# An antibody Fv against a Rotaria dehydrogenase

The target is the D-isomer specific 2-hydroxyacid dehydrogenase NAD-binding domain-containing protein from Rotaria sp. Silwood2.

Target sequence: MSDSTIGIVGLGRIGLAIARRLQSMAIKKILYSGTRKKQFDSDEDKQLFSFVPFDQLLEESDFVIISCSLNSQTKNMFDSCAFKKMKKDAILINVSRGEIVDQDALYDALTTGKIAAAGNSNI

Starting Fv, with each chain numbered sequentially: VH: QVQLVQSGAEVKKPGSSVKVSCKAFGGSFNKLYISWVRQAPGQGLEWMGRIIPKSGRTNYAQKFQGRVTLIADKSTNTAYMELSSLRSEDTAVYYCAGTRIGSTTLAFYIWGQGTMVTVSS VL: DIQMTQSPSSLSASVGDRVTITCRASQGIIEFLAWYQQKPEKAPKSLIYAADNLQSGVPSRFSGSGSGTDFTLTISSLQPEDFATYYCQQYVSALRTFGGGTKVEIK

Backbone model:
């Protein structure tokens, strides 16, 4: 069981698969952001998922999981401004393309203590 | 159910400051975002700023940047809004309003009763 | 700043009428739009969040729609208790903005 707040950027096929694994681990609430709200058929899913603005996701999440596609709107989406909004103890996990994260801004955020850790998952 | 209770009406002179309190009852103050919204007589709603009580982090509307200070006191479950350099156009009802961190309800679903602040010479 | 333009600024209607209020954002806000109802000398009351989600306890005659920049609040059959001023609000970022309001008056 986790008291952590999980934020998923992009609730497409990959994002939803991640969410289902988290659900099986007794996670009861997942924040997500994207270009549109996702429609859910069950009351259980409606309670599990909260569609929130990107900034709110950054401010509230202990774990930020990037699973959106790379495009002109998501390139460098995680820049210096985004890291300033994240929690000091937040962990960033990028399971998508590297260009969604500004790598220079990431190094600065890690080395100055703006966030706690970052990782890349290819599974 | 969380309730927000505000301090009483105030009459102030131009150039002075006002500090309005907003105390939370019946719930976790640290699970809220607290915004301040004002309404001049006969006018619409105007968002002034927000504080995250848990962290103390604030965001201010540009119109109020430099004149408004938002404070959260976790020990008393009370948020404060201080507005400095008051002018007659600052005469308004001031509301505190809340949203829950991580809830499906992202609109202001909890409002204080309002505090009338009158600025007159 | 994202400007929110409501129209009309006021309207007159009878009990039972279908009422439509519009709200336009100066730039895209996705679906992060809320609607509020305010009666005289009362604090506002939340009606709708995320453009089309009804708050708990809000009558089903209220509905919202829209995305991007153009949004609509609809009251399918106006009731006596629905005469009030209605406000939209964007919350796409931490900096929120209200529309100018729409006063719904009895004809």

All structures are computed, and effects on binding are predicted by scoring them rather than measured.

## The light-chain CDR3 and the heavy-chain loops

The first variant, light V92Y/L95I, scores far above the starting design and becomes the reference, on which further mutations are made. Light V92 grazes target P53, and the tyrosine also brushes target D55, while light position 95 has no stable contact in either form.

More changes elsewhere. Heavy R57 gains a hydrogen bond to the target M86 backbone, the heavy S103 backbone bonds to target Q56, and light E31 settles against target F51. Heavy L106 leaves target V52, and target K37 loses its bonds to light A50 and D52. The gain may reflect a resettling of the interface, but neither mutation can be credited alone.

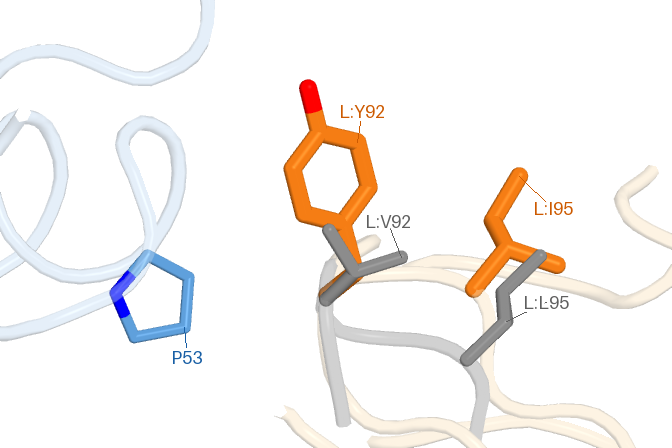
Light V92Y/L95I near target P53, with old side chains in gray, new ones in orange and target residues in blue. Dashes in these pictures mark polar contacts in a single prediction; a bond that most other predictions lack is treated as absent in the text.

Heavy I101F with light A94P scores below the reference. Phenylalanine rests on target E60 as isoleucine does. Proline stays against target D55 but loses alanine's backbone hydrogen bond to it, as expected for a residue with no amide hydrogen. The newly gained contacts with target M86, Q56 and F51 also disappear, and these losses may outweigh new hydrogen bonds to target K37.

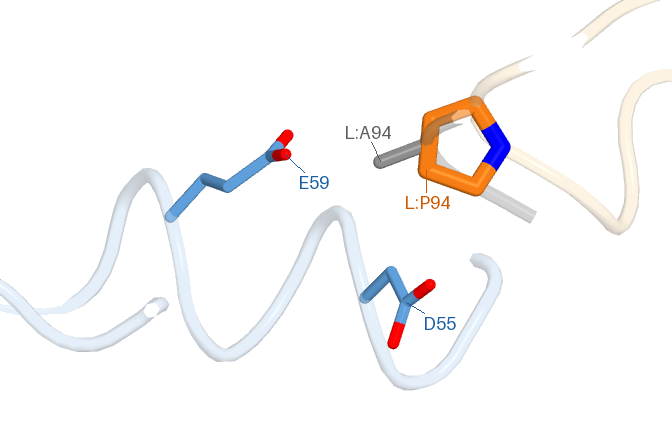
Light A94P with target D55 and E59.

Heavy N59M scores above the reference and is carried forward. Asparagine only skims target E59, whereas methionine lies against target K85. Lysine has a long hydrocarbon stem beneath its charge, which probably suits a flexible, nonpolar partner.

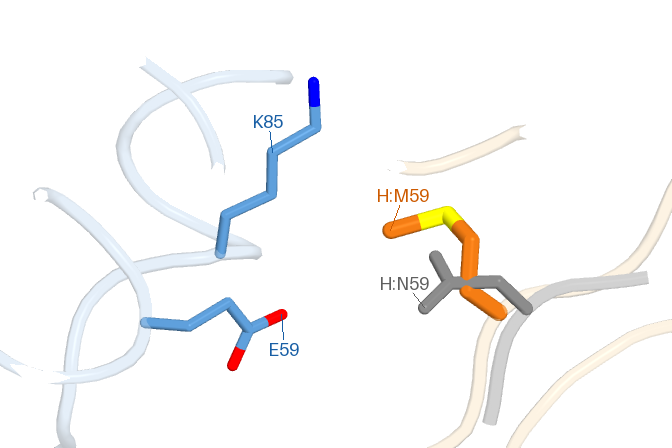
Heavy N59M with target E59 and K85.

With heavy G102K, the design scores below the new reference. The backbone hydrogen bond to target E60 survives, and lysine adds both packing and a hydrogen bond with target T5. These contacts do not explain the drop, though the loop may need glycine's conformational freedom.

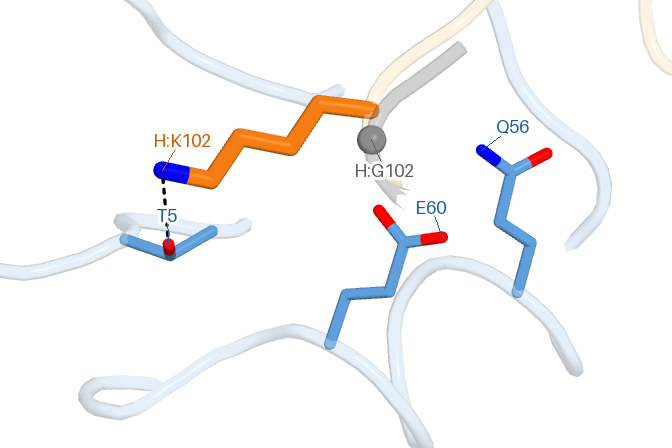
Heavy G102K with target T5, Q56 and E60.

Heavy R57K/S103V with light I30F scores far below the reference. Each position keeps its partners: heavy 57 bonds to the backbone of target K84 and M86, the heavy 103 backbone bonds to target Q56, and light 30 covers target T35 and F51. Elsewhere, light Y91 leaves target P53 and light E31 gains a salt bridge to target K37. So modest an exchange leaves the large drop unexplained.

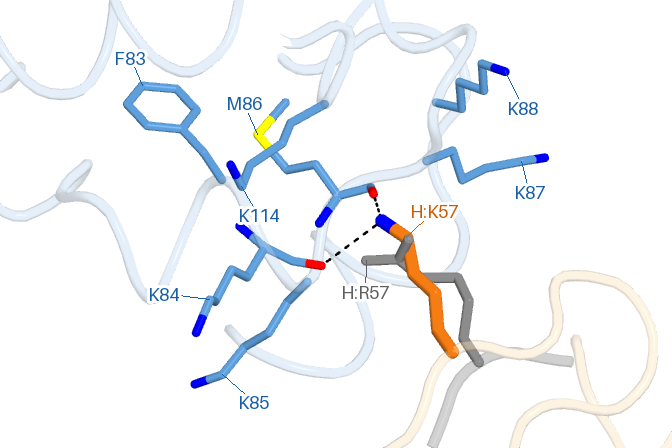
Heavy R57K beside the target stretch from F83 to K88.

Heavy Y33F/L106M scores below the reference. Heavy Y33 leans on target E60 and hydrogen-bonds to it, while phenylalanine, lacking the hydroxyl, lies against target E59 instead. Methionine preserves leucine's contact with target Q56. The missing hydrogen bond is the likelier cause, although the pair does not isolate it.

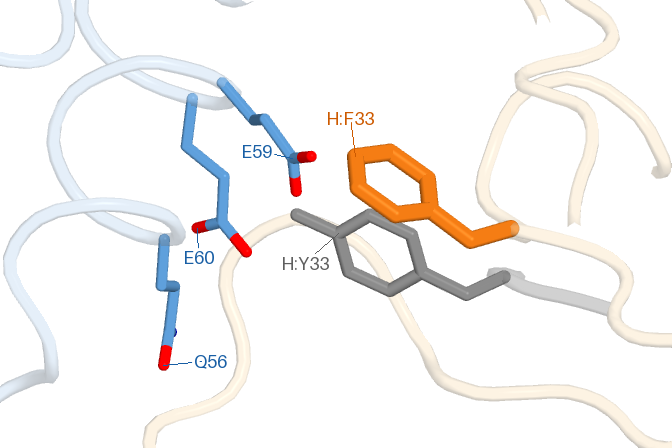
Heavy Y33F with target Q56, E59 and E60.

## Around target S50 to D55

On its own, heavy T104L scores below the reference. Threonine sits against target S50, but leucine finds no lasting partner. The likely cost is giving up a contact while leaving a greasy side chain unused.

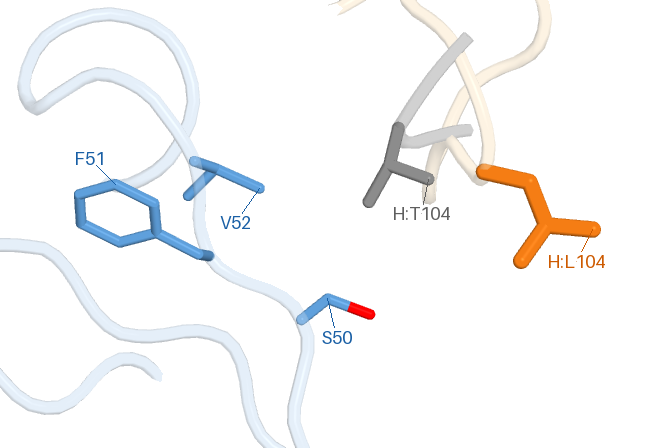
Heavy T104L with target S50, F51 and V52.

Light Y91V/S93D also scores below the reference. The shorter valine hardly reaches target P53, against which the tyrosine rests. Aspartate replaces a neutral serine at the edge of target D55 and brings two negative charges together. Lost packing and repulsion could both contribute.

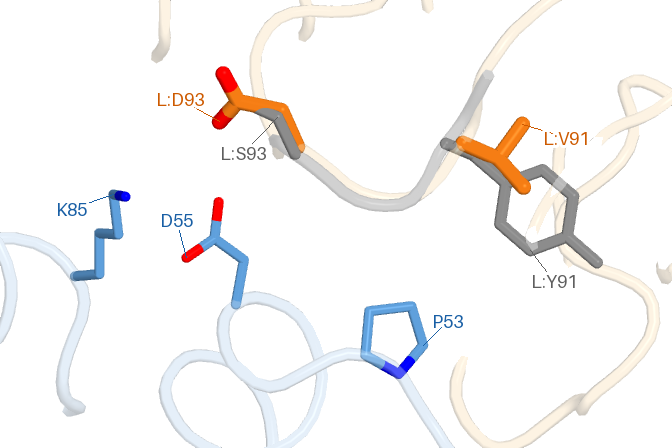
Light Y91V/S93D with target P53, D55 and K85.

The variant light F32K/S93R/A94L scores far below the reference. In the reference, light F32 spans target F51, V52 and P53, light S93 brushes target D55, and light A94 lies against that aspartate and bonds to it. The variant cannot be placed reliably on the target, so its contacts are unknown. Replacing an aromatic ring with a charge at a hydrophobic patch is one plausible cause.

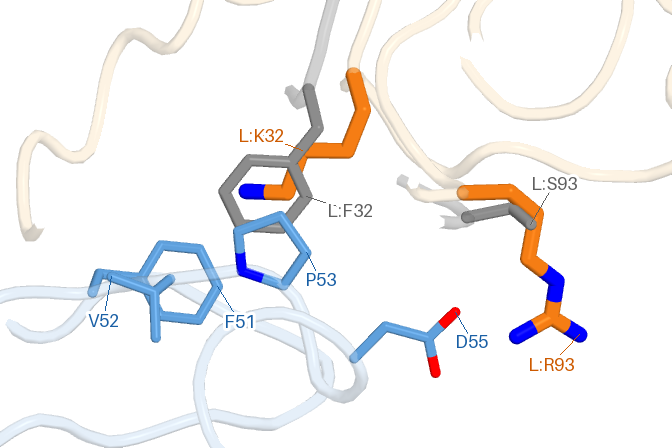
Light F32K/S93R with target F51, V52, P53 and D55.

Pairing heavy Y33N with light I30S gives a score below the reference. Asparagine loses the tyrosine's hold on target E60. Serine keeps only a glancing contact with target F51, where isoleucine covers both F51 and T35. Both replacements appear too short to do the original jobs.

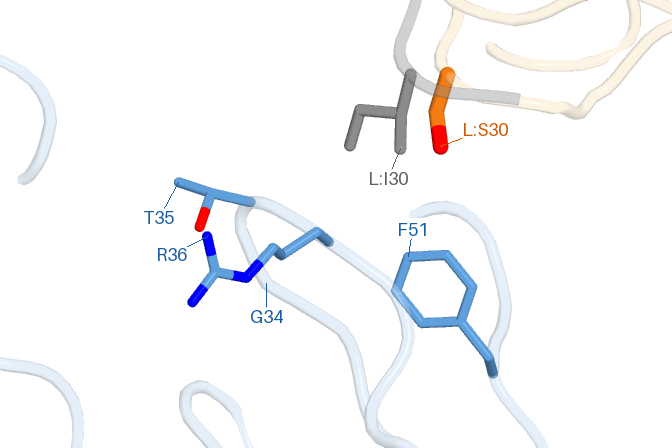
Light I30S with target G34, T35, R36 and F51.

Heavy M59N/F108L with light I30Q scores below the reference. The return to asparagine gives up the contact with target K85, and heavy position 108 has no consistent partner before or after. Glutamine trades packing against target T35 and F51 for hydrogen bonds to the backbone of target G34 and T35, while light Y91 leaves target P53. Since the variant undoes an earlier gain, glutamine's own effect is uncertain.

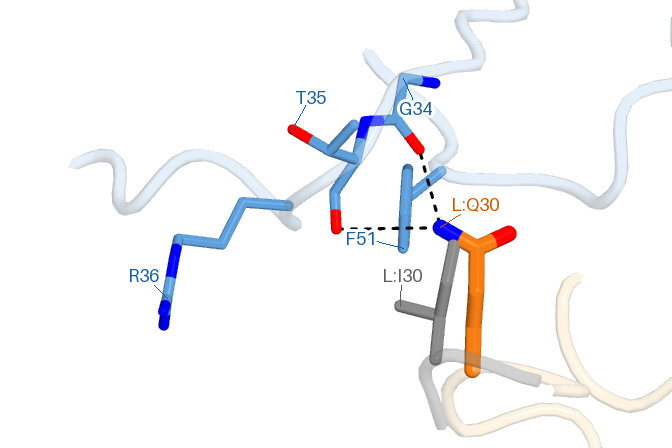
Light I30Q with target G34, T35, R36 and F51.

## Around target E59, E60 and K84

Heavy I101Y with light A94P scores far below the reference. Tyrosine keeps the contact with target E60 and adds a hydrogen bond to its backbone. Proline again loses the bond to target D55, and heavy K54 approaches the similarly charged target K87, as it does in the earlier proline variant. The lost bond, the repulsion or the ring's bulk could each be responsible.

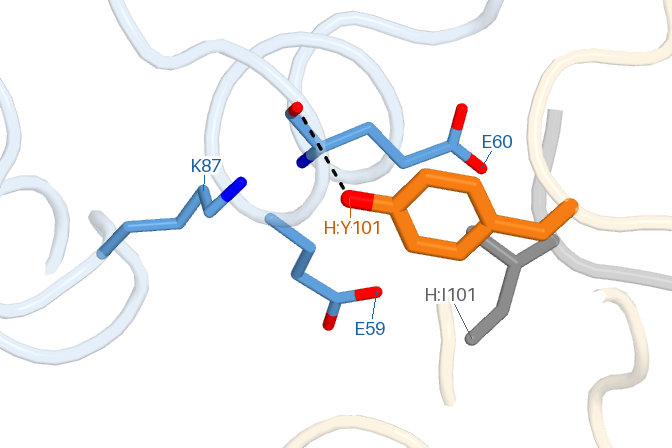
Heavy I101Y with target E59, E60 and K87.

The single mutation heavy Y33E scores below the reference. Glutamate gives up the tyrosine's packing and hydrogen bond with target E60 and puts a negative charge near target E59. A new bond from the heavy G102 backbone to target K29 evidently does not compensate. Phenylalanine, asparagine and glutamate all lose the hold on target E60, suggesting that this site favors a ring and a hydroxyl together.

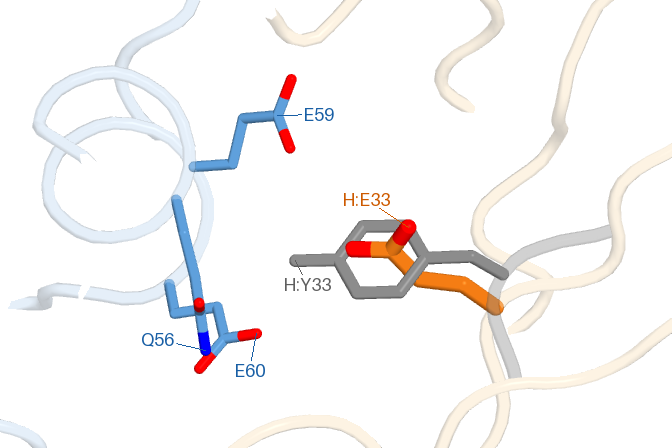
Heavy Y33E with target Q56, E59 and E60.

Combining heavy R57Y with light A94P puts the score far below the reference. Arginine donates hydrogen bonds to the backbone of target K84 and M86, whereas tyrosine merely grazes target E59, K84 and K85. Proline loses the bond to target D55, and light Y91 leaves target P53, although the heavy G102 backbone gains a bond to target K29. Removing hydrogen bonds at both mutated sites may account for the large drop.

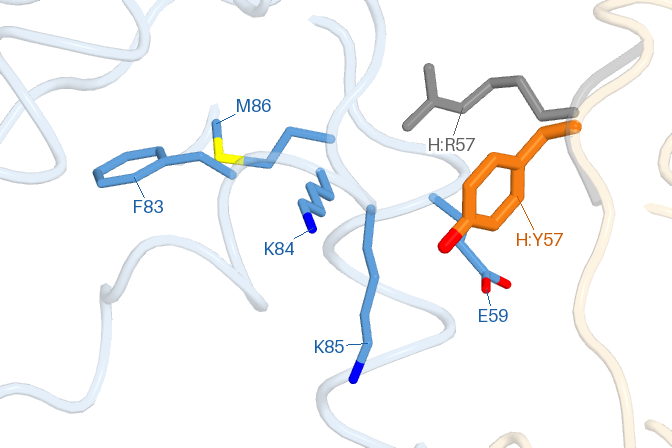
Heavy R57Y with target E59, K84, K85 and M86.

## The heavy-chain CDR3 and the target strand

Heavy F29I/T104Y/L106G scores above the reference and replaces it. Where threonine meets only target S50, heavy Y104 lies against target K37 and F51 and makes a backbone hydrogen bond to S50. Glycine gives up leucine's contact with target Q56, and heavy position 29 has no stable contact either way.

Heavy Y33 also gains a hydrogen bond to target E59, and the heavy G102 backbone gains one to target S50, while heavy M59 leaves target K85 and light Y91 leaves target P53. A flat ring at heavy 104 may fit a surface that leucine misses, perhaps helped by the flexible glycine nearby, but the mutations are not tested separately.

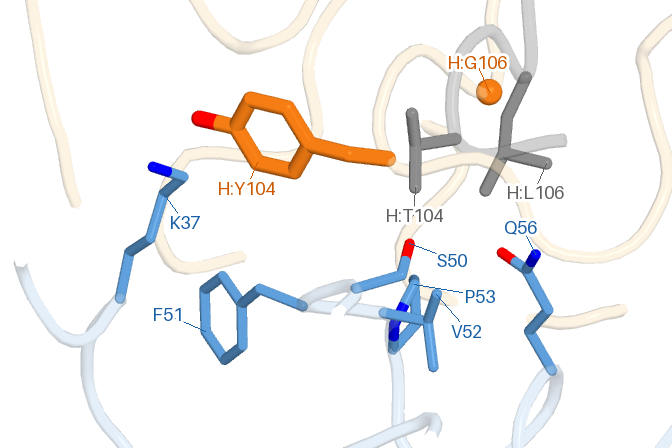
Heavy T104Y/L106G with target K37, S50, F51 and Q56.

## The whole interface

The best design carries heavy F29I/N59M/T104Y/L106G and light V92Y/L95I. It scores far above the start, and its interface is predicted with confidence.

Final Fv: VH: QVQLVQSGAEVKKPGSSVKVSCKAFGGSINKLYISWVRQAPGQGLEWMGRIIPKSGRTMYAQKFQGRVTLIADKSTNTAYMELSSLRSEDTAVYYCAGTRIGSYTGAFYIWGQGTMVTVSS VL: DIQMTQSPSSLSASVGDRVTITCRASQGIIEFLAWYQQKPEKAPKSLIYAADNLQSGVPSRFSGSGSGTDFTLTISSLQPEDFATYYCQQYYSAIRTFGGGTKVEIK

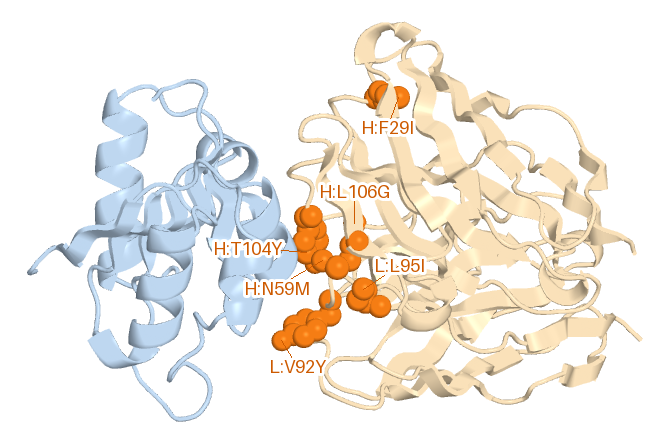
The final complex, with the target in pale blue, the binder in pale orange and side chains that differ from the start as orange spheres.

The predictions favor a binder that covers the target's hydrophobic F51, V52 and P53 with aromatic and aliphatic side chains, here light F32, light I30 and heavy Y104. At target E59 and E60, they favor tyrosine at heavy 33 and isoleucine at heavy 101, alongside the salt bridge from heavy R50 to target E59. Methionine is preferred to asparagine at heavy 59, although its contact does not persist in the final model.

Backbone hydrogen bonds carry much of the rest. The favored design keeps arginine at heavy 57 to reach the target K84 backbone, glycine at heavy 102 to bond with target S50 and E60, serine at heavy 103 by target Q56, and alanine at light 94 by target D55.

The predictions argue against acidic side chains facing target D55 or E59, smaller or charged residues over the hydrophobic patch, lysine at heavy 102, leucine at heavy 104 and proline at light 94. The evidence is most direct at heavy 33, 59, 102 and 104, where single mutations are tested; the other preferences are inferred from combinations.